A tyrosine in a loop of the target, head decoration protein, stands out in a site otherwise rich in acidic and small polar residues. The binder is a nanobody.

Target sequence: MIYNSNAVGMTKEILKRKLGAEYLVPMTIASTEFAYTDVIAAGTPIAADGTVAEDTVVDEYTSVSNAVGILLNDVYSDNPNGSLIKAFAVVNTANCPKNDSVSVITDAVKAALPLVCFE

Starting nanobody: QVQLVESGGGLVQAGGSLRLSCTASGRTSSIRDMAWFRQAPGKERDRVSAIRIFFGNTWYHDSVKGRFTISRDNAKNTVYLQMNSLKPEDTAVYYCAALLREATTIDESSFYWGQGTQVTVSS

Backbone model:
């Protein structure tokens, strides 16, 4: 995640509960995400093309995320392969990255991942 | 199509400060990154600083860390480069650049470029 300048320390556990039936999918993080960082942090929302998900303003009141999953573990530029939490999981929102104290887990991200519980 | 207009270059004595501005127009909602590059005479163009527009995260080349600050005003589609404690080796043409979300590489050919603004630091 390009948010590593915000002092992300040791990798935090993203799963708040280990249910045993989490739907995890492999994902290669897009090379363009490593332009200015060597690591994308666990808890980052990821789009289908392997880029970090972003919200798009649909109108002045509504934003939509292109997230298709939440990154389970830190992923590094020299081995950009990771796992996304796609469904049937409880994600610890407090352990997900923040940008200037604002969580990357927006309401738009939560709406894009309805089978993931954010606690 | 994105158009970029830089301003704020000039001549300054070592130890001085300048603030560069870059205003974007056109497909500004598609911009992922805004960046500053510089090219000194006879040298390759180097990356100086960048900002991810959506998240506000910044990056700095080691040679400018602590002296330069990139910032944005999204309402004005403008990024700034505040350059403090300038040294003669900072002398270069400074280019504003934009990378769109659909880019698949970060090669220079993937960026939209401004015309550049000259910064000259005299000793």
């Amino acid at each position: 995640m390009i948010y590593n300048s915000n002092a992300v320390g040791m990798t935090k556990e993203i799963l708040k509960r280990k249910l045993g039936a989490e739907y995890l999918v492999p994902m290669t993080i897009a090379s363009t995400e490593f332009a200015y960082t060597d690591v994308i942090a666990a808890g980052t929302p990821i789009a289908a093309d392997g880029t970090v998900a972003e919200d798009t303003v649909v109108d002045e009141y509504t934003s939509v995320s292109n997230a298709v999953g939440i990154l389970l573990n830190d992923v590094y530029s020299d081995n950009p392969n990771g796992s996304l939490i796609k469904a049937f999981a409880v994600v610890n929102t407090a352990n997900c990255p923040k940008n200037d104290s604002v969580s990357v887990i927006t309401d738009a991200v939560k709406a894009a991942l309805p089978l993931v519980c954010f606690e | 199509q994105v158009q970029l207009v830089e301003s704020g270059g000039g001549l300054v004595q070592a130890g001085g400060s300048l603030r560069l501005s870059c205003t974007a127009s056109g497909r500004t909602s598609s911009i992922r990154d805004m960046a500053w590059f510089r090219q000194a005479p006879g040298k390759e163009r180097d990356r100086v600083s960048a900002i991810r527009i959506f998240f506000g995260n910044t990056w700095y080349h080691d040679s400018v860390k602590g002296r330069f600050t990139i910032s944005r005003d999204n309402a004005k589609n403008t990024v700034y480069l505040q350059m403090n404690s300038l040294k003669p080796e900072d002398t270069a043409v400074y280019y504003c650049a934009a990378l769109l979300r659909e880019a698949t590489t970060i090669d220079e050919s993937s960026f939209y470029w401004g015309q550049g603004t000259q910064v000259t630091v005299s000793s």

That tyrosine is target Y36, and the site's acids include E33, D38, E54, D55 and D100. Numbering runs sequentially along each chain, without an antibody scheme. The structures and the effect of every mutation are inferred from computer predictions, not measured.

## R32T and N57Y

Problem: In CDR1, binder R32 hydrogen-bonds to and rests against target T32, and forms a salt bridge with E33. In CDR2, N57 lies against target I2 and Y3. What do R32T and N57Y do together?

Solution: They are predicted to be very damaging, and the mutant has no reliable placement. Threonine is short and uncharged, so losing the salt bridge is a plausible cause, though neither mutation is tested alone.

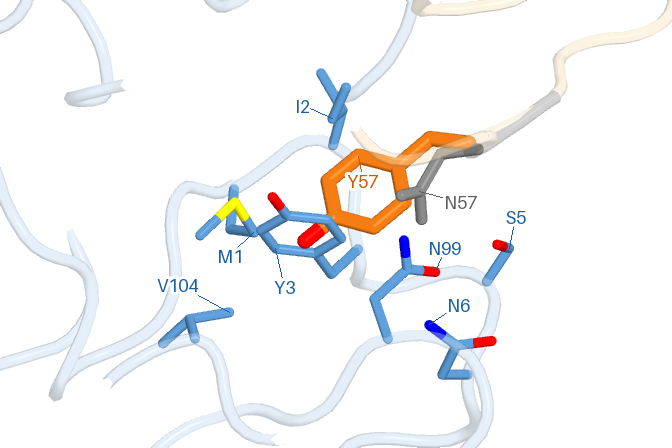
N57Y overlaid on the earlier pose near target I2, Y3 and N99, with the old side chain gray, the new one orange and target residues blue. Only one of the repeated predictions is pictured each time, with dashes for its possible hydrogen bonds; the description keeps to bonds found in a majority of the models.

## R52Y and F54L

Problem: In CDR2, R52 pairs with target E33 and E54, while binder F54 lies against target E54 and D55. How do R52Y and F54L fare?

Solution: This mutant is expected to be a far weaker binder. Its position is uncertain, but removing a positive charge from between two acids probably costs much, and leucine also lacks phenylalanine's flat face.

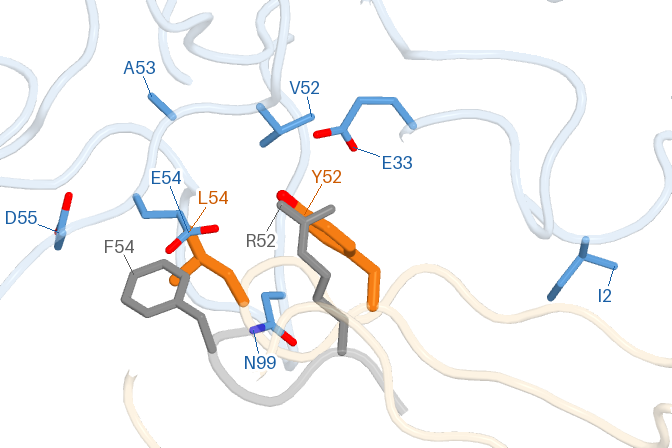
R52Y and F54L with target E33, E54 and D55.

## R32Y, R52Y and N57I

Problem: Binder R32 and R52 both pair with target E33, and binder N57 touches target I2 and Y3. What follows from R32Y, R52Y and N57I?

Solution: The combination is predicted to be very harmful, and no dependable complex emerges. Tyrosine can donate a hydrogen bond but carries no positive charge, which likely leaves target E33 without a counter-charge.

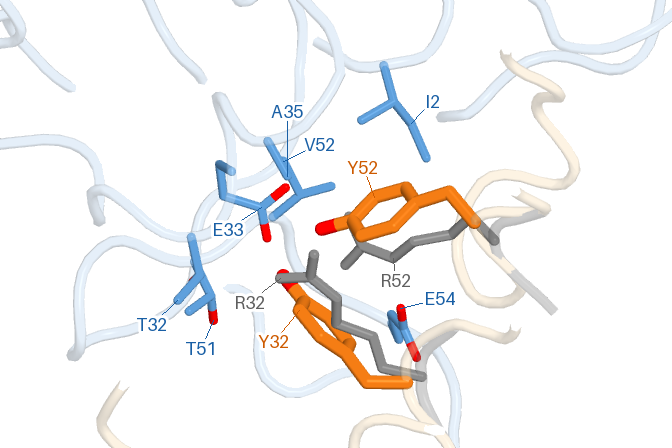
R32Y and R52Y overlaid on the earlier pose near target T32, E33 and E54.

## F54I and F111W

Problem: Binder F54 covers target E54 and D55, and F111 in CDR3 just grazes target Y36. What happens with F54I and F111W?

Solution: A much weaker binder is expected. With no trustworthy structure, contacts cannot show whether the lost ring at 54 or the larger one at 111 is responsible.

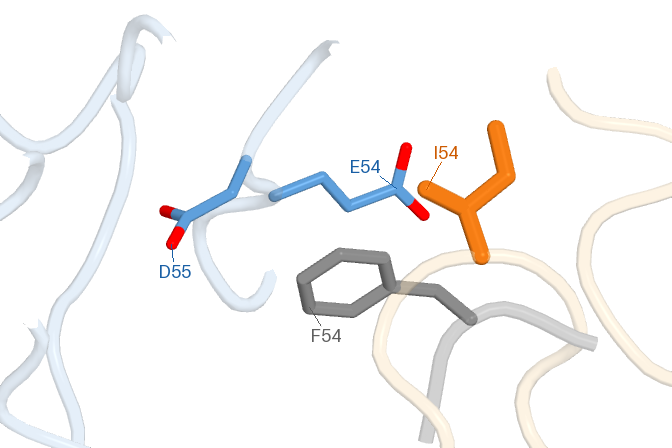
F54I beside target E54 and D55.

## F54Y and F55N

Problem: Binder F54 rests on target E54 and D55. Its neighbour F55 contacts target V52, E54 and N99, with its backbone hydrogen-bonded to N99. What is the effect of F54Y and F55N?

Solution: The pair is predicted to be advantageous and is carried forward. The new hydroxyl of Y54 offers a hydrogen bond, and the residue now bonds to the backbone of target A53, while N55 only brushes target N99. The nanobody shifts: its D33 and A35 settle against target Y36, D33 with a hydrogen bond, and its R52 loses the salt bridge to target E54. The gain may come as much from enclosing Y36 as from either new side chain.

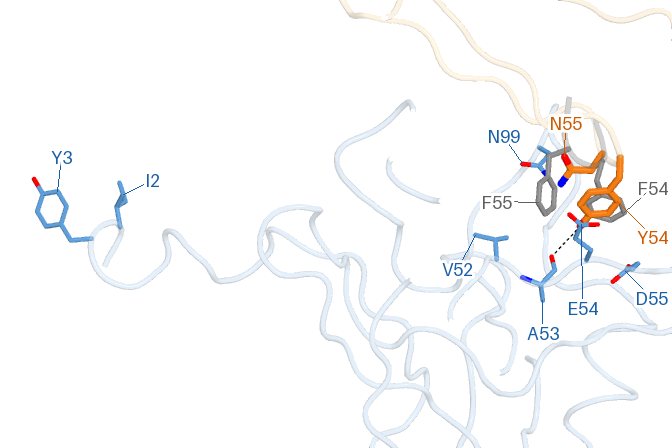
F54Y and F55N with target V52, A53, E54, D55 and N99.

## R32A and Y54H

Problem: Binder R32 holds target T32 and E33, and binder Y54 engages target A53 and E54. How do R32A and Y54H compare with the best design so far?

Solution: They are predicted to be highly damaging, leaving the binding geometry unresolved. Alanine cannot replace arginine's polar contacts, and histidine may be too short to reach the backbone of target A53.

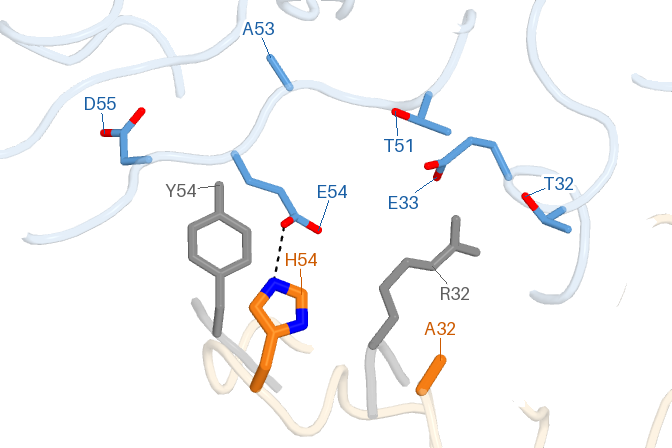
R32A and Y54H with target T32, E33, A53 and E54.

## R32Y, D33R and T104N

Problem: Binder R32 meets target T32 and E33, binder D33 bonds to target Y36, and the backbone of T104 in CDR3 bonds to target S31. What comes of R32Y, D33R and T104N?

Solution: The mutant is expected to bind far more weakly, and it cannot be placed with confidence. An arginine one position along apparently does not substitute for R32, and it may also disturb target Y36.

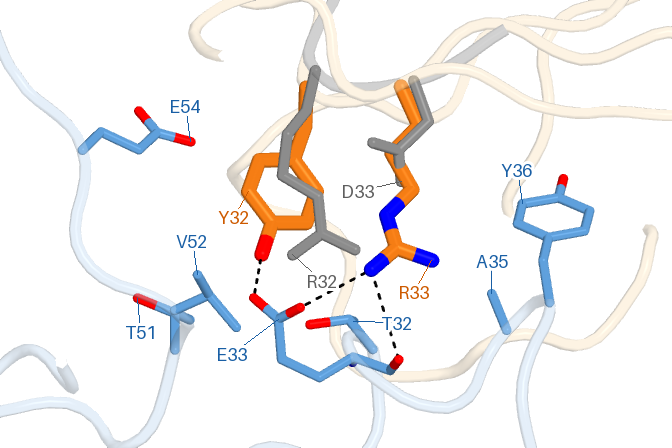
R32Y and D33R with target T32, E33 and Y36.

## R52W and Y54T

Problem: Binder R52 pairs with target E33, while binder Y54 contacts target A53 and E54. What do R52W and Y54T change?

Solution: Together they are predicted to be very harmful. W52 leans on target I2 and Y36, and T54 scarcely reaches target E54. Framework R47 loses its bonds to target F34 and D38, and binder W59 leaves target T37. The added bulk seems a poor exchange for this polar network.

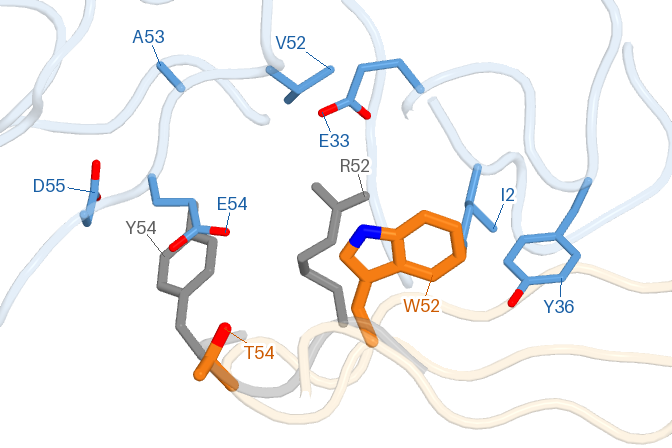
R52W and Y54T with target I2, E33, Y36 and E54.

## T58K, T104E and I106L

Problem: T58 in CDR2 has no lasting target contact. In CDR3, the T104 backbone bonds to target S31, and I106 sits on target T32 and A35. How do T58K, T104E and I106L turn out?

Solution: They are predicted to be helpful, and this becomes the best design so far. K58 forms a salt bridge with target D100, E104 only skims target S31 and T32, and L106 rests on target S31 and A35. Reaching another acid is the likeliest benefit, although the three mutations are not separated.

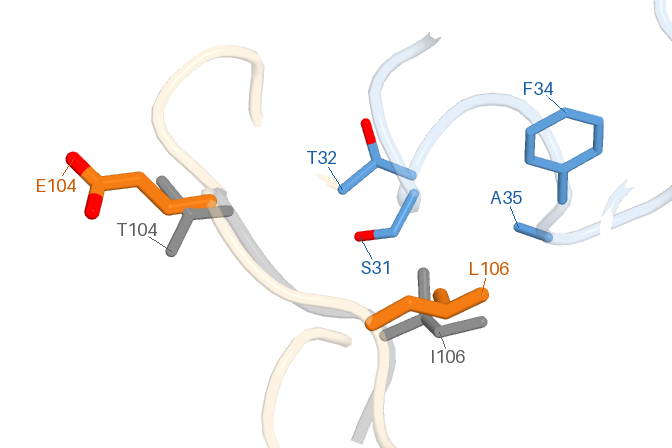
I106L and T104E with target S31, T32 and A35.

## R32P, N57P and L106Y

Problem: Binder R32 grips target T32 and E33, binder N57 now touches target N99, and binder L106 meets target S31 and A35. What results from R32P, N57P and L106Y?

Solution: A far weaker binder is expected, with no credible arrangement of the complex. Besides removing the arginine, these mutations could distort CDR1 and CDR2, since proline restricts the backbone.

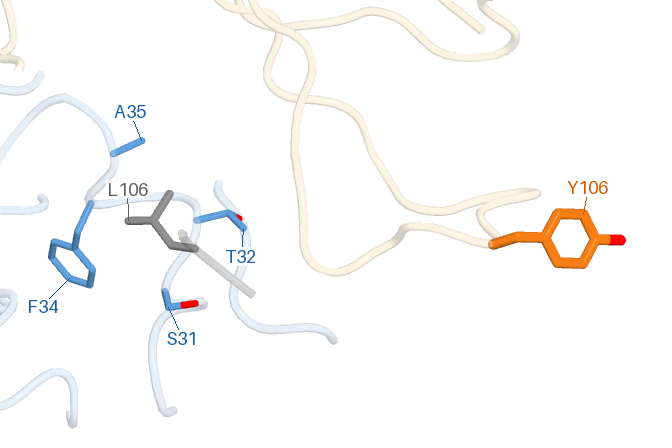
L106Y overlaid on the earlier pose near target S31, T32 and A35.

## L99F, L106Y and F111D

Problem: Within CDR3, L99 lightly touches target T32 and Y36, L106 lies on target S31 and A35, and F111 now presses against target Y36. What about L99F, L106Y and F111D?

Solution: The set is predicted to be severely damaging. The nanobody moves, and neither Y106 nor D111 keeps a stable contact. F99 reaches target A35 and binder R52 bonds to target Y36, but binder A35 parts from that ring. Replacing an aromatic neighbour of Y36 with a charge plausibly spoils its pocket.

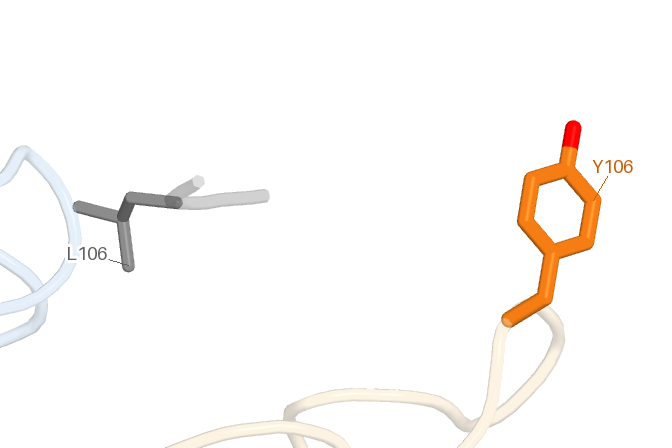
L106Y, with the old binder overlaid on the new pose and no target residue close enough to draw.

## R32W and N55R

Problem: Binder R32 engages target T32 and E33, and the backbone of binder N55 now bonds to target N99. How does the design respond to R32W and N55R?

Solution: The mutations are predicted to be very harmful, and the docking is uncertain. A new positive charge in CDR2 apparently cannot make up for the one removed from CDR1.

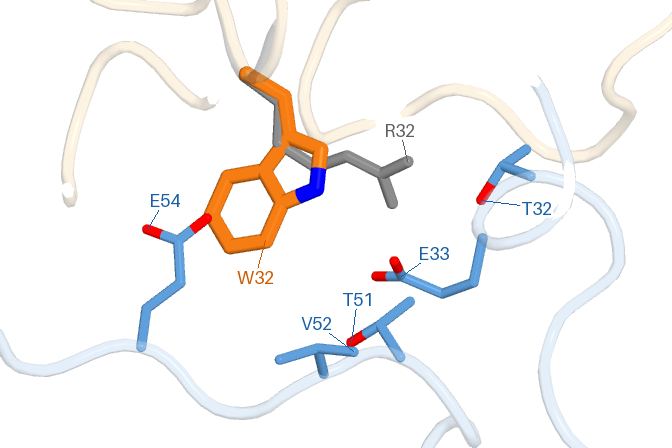
R32W overlaid on the earlier pose near target T32, E33 and E54.

## L99K, E104L and L106F

Problem: Binder L99 grazes target T32 and Y36, binder E104 grazes target S31 and T32, and binder L106 sits on target S31 and A35. What do L99K, E104L and L106F bring?

Solution: This mutant is expected to be a much weaker binder, despite new contacts. K99 meets target T32, L104 touches target D49 and makes a backbone bond with T32, and F106 adds a backbone bond to target S31. However, binder R32 loses its packing and backbone bond with target T32, which suggests that the altered CDR3 displaces a more valuable interaction.

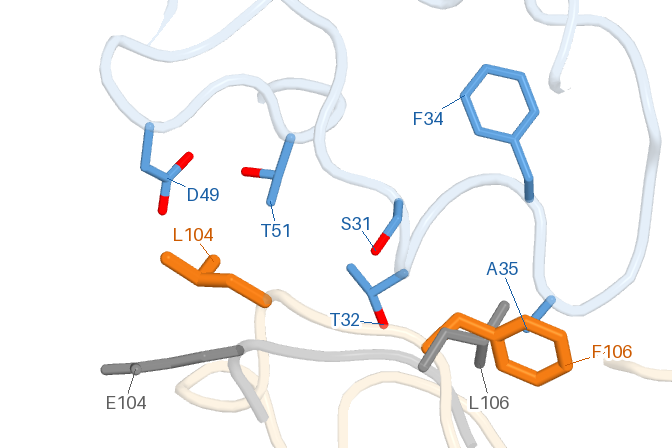
L106F and E104L with target S31, T32, A35 and D49.

## R32Y and Y54H

Problem: Binder R32 bonds to target T32 and E33, while binder Y54 bonds to target A53 and covers E54 and D55. Where do R32Y and Y54H lead?

Solution: They are predicted to be strongly damaging. Y32 still touches target T32 and H54 touches target E54, but their hydrogen bonds and the salt bridge are gone. Packing alone seems insufficient on this polar surface.

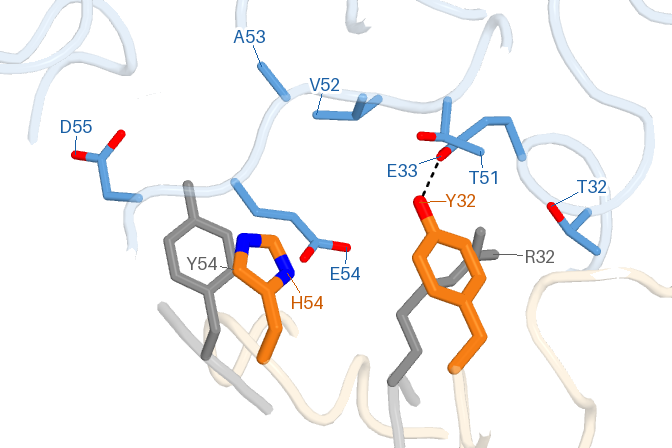
R32Y and Y54H with target T32, E33, A53 and E54.

## R32Y, Y54G and E104V

Problem: Binder R32 holds target T32 and E33, binder Y54 spans target A53 to D55, and binder E104 skims target S31 and T32. How do R32Y, Y54G and E104V perform?

Solution: Far weaker binding is expected. Y32 and V104 make only glancing contacts, and G54 makes none that persist. Binder K58 gains a backbone bond to target N99, but binder R47 loses its bonds to the backbone of target F34 and A35, so the disruption appears to spread to the framework.

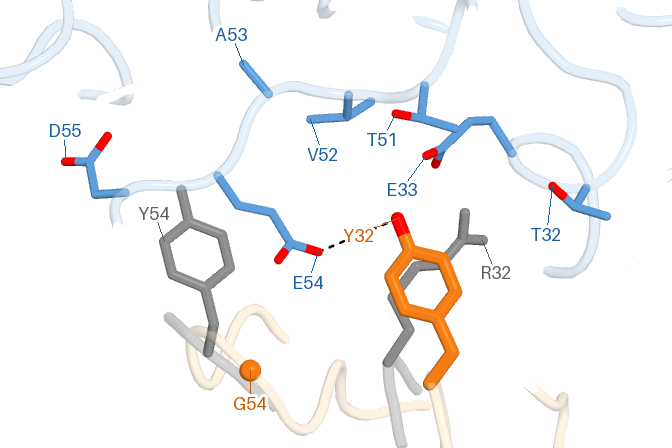
R32Y and Y54G with target E33, T51, V52 and E54.

## N55R and L99I

Problem: Binder N55 bonds through its backbone to target N99, and binder L99 just reaches target T32 and Y36. What is the outcome of N55R and L99I?

Solution: The pair is predicted to be very harmful, with no reliable contacts to explain why. Both mutants containing N55R fare poorly, hinting that arginine fits badly there, though it is never tested alone.

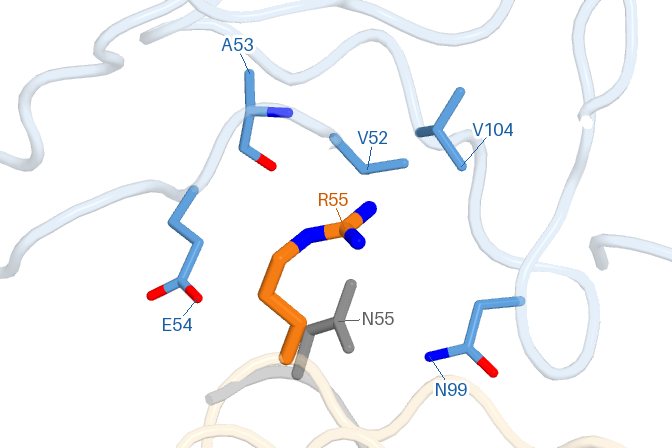
N55R overlaid on the earlier pose near target V52, E54 and N99.

## N57Y and L99M

Problem: Binder N57 lies against target N99, and binder L99 has only slight contact with target T32 and Y36. What happens with N57Y and L99M?

Solution: They are predicted to be advantageous, and both are kept. Y57 stays against target N99, M99 settles onto target T32, and the backbone of binder L106 gains a hydrogen bond to target S31. Flexible, unbranched methionine may fit this space better than leucine. N57Y also appears in the first mutant, which points to R32T as the problem there, although the surrounding sequence differs.

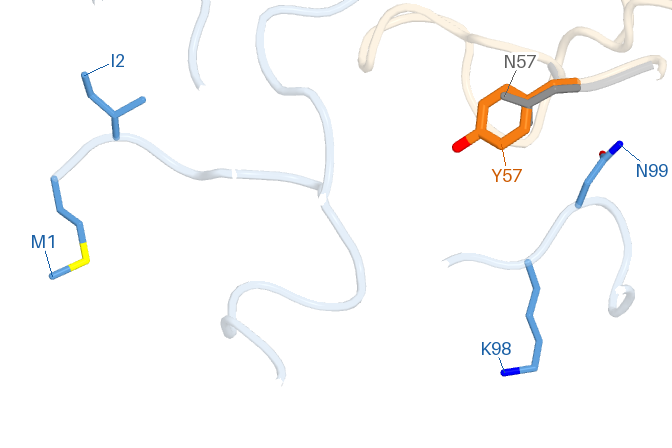
N57Y with target I2, K98 and N99.

## Y54V and R101W

Problem: Binder Y54 rests on target E54 and D55, and R101 in CDR3 forms a salt bridge with target E54. What do Y54V and R101W do?

Solution: The mutant is expected to be a weaker binder and is not kept. V54 and W101 both touch target E54, but the salt bridge and the D55 contact disappear. The backbone bond to target N99 passes from binder N55 to K58. Nonpolar contact probably replaces the charge pair only in part.

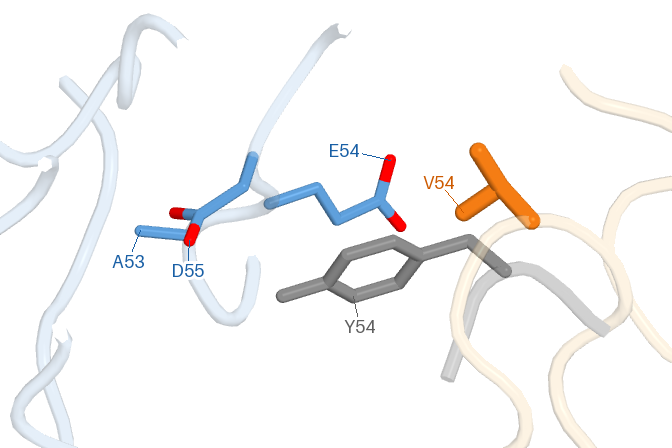
Y54V with target A53, E54 and D55.

## What the target wants

The best design overall carries F54Y, F55N, N57Y, T58K, L99M, T104E and I106L, and is expected to be a far stronger binder than the start.

Final nanobody: QVQLVESGGGLVQAGGSLRLSCTASGRTSSIRDMAWFRQAPGKERDRVSAIRIYNGYKWYHDSVKGRFTISRDNAKNTVYLQMNSLKPEDTAVYYCAAMLREAETLDESSFYWGQGTQVTVSS

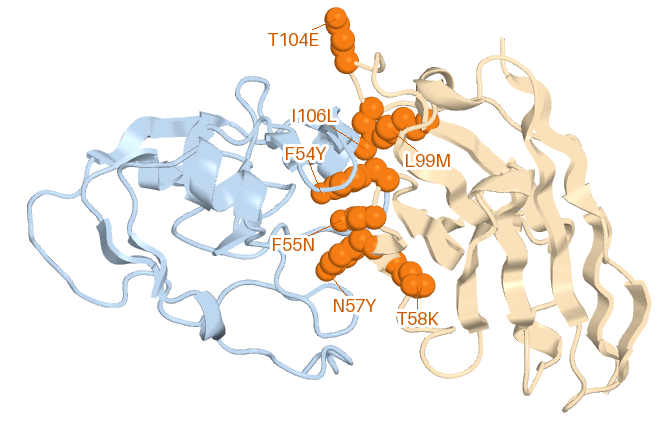
The final complex, with the target pale blue, the binder pale orange and side chains that differ from the start as orange spheres.

The predictions favor positive side chains placed to meet particular acids: binder R32 and R52 at target E33, R47 at target D38, R101 at target E54, and K58 at target D100. They also favor a snug pocket for target Y36, formed by binder D33, A35, R47, A50, W59 and F111.

Around that core, the favored design has tyrosine at binder 54 against target E54 and D55, binder N55 and Y57 beside target N99, and medium-sized nonpolar side chains at binder 99 and 106 against target S31, T32 and A35.

The predictions argue against replacing binder R32 or R52, shrinking position 54, or placing arginine at 55 or an aromatic ring at 106. Because every mutation comes with others, each warning is an inference, and the one about R32 has the broadest support.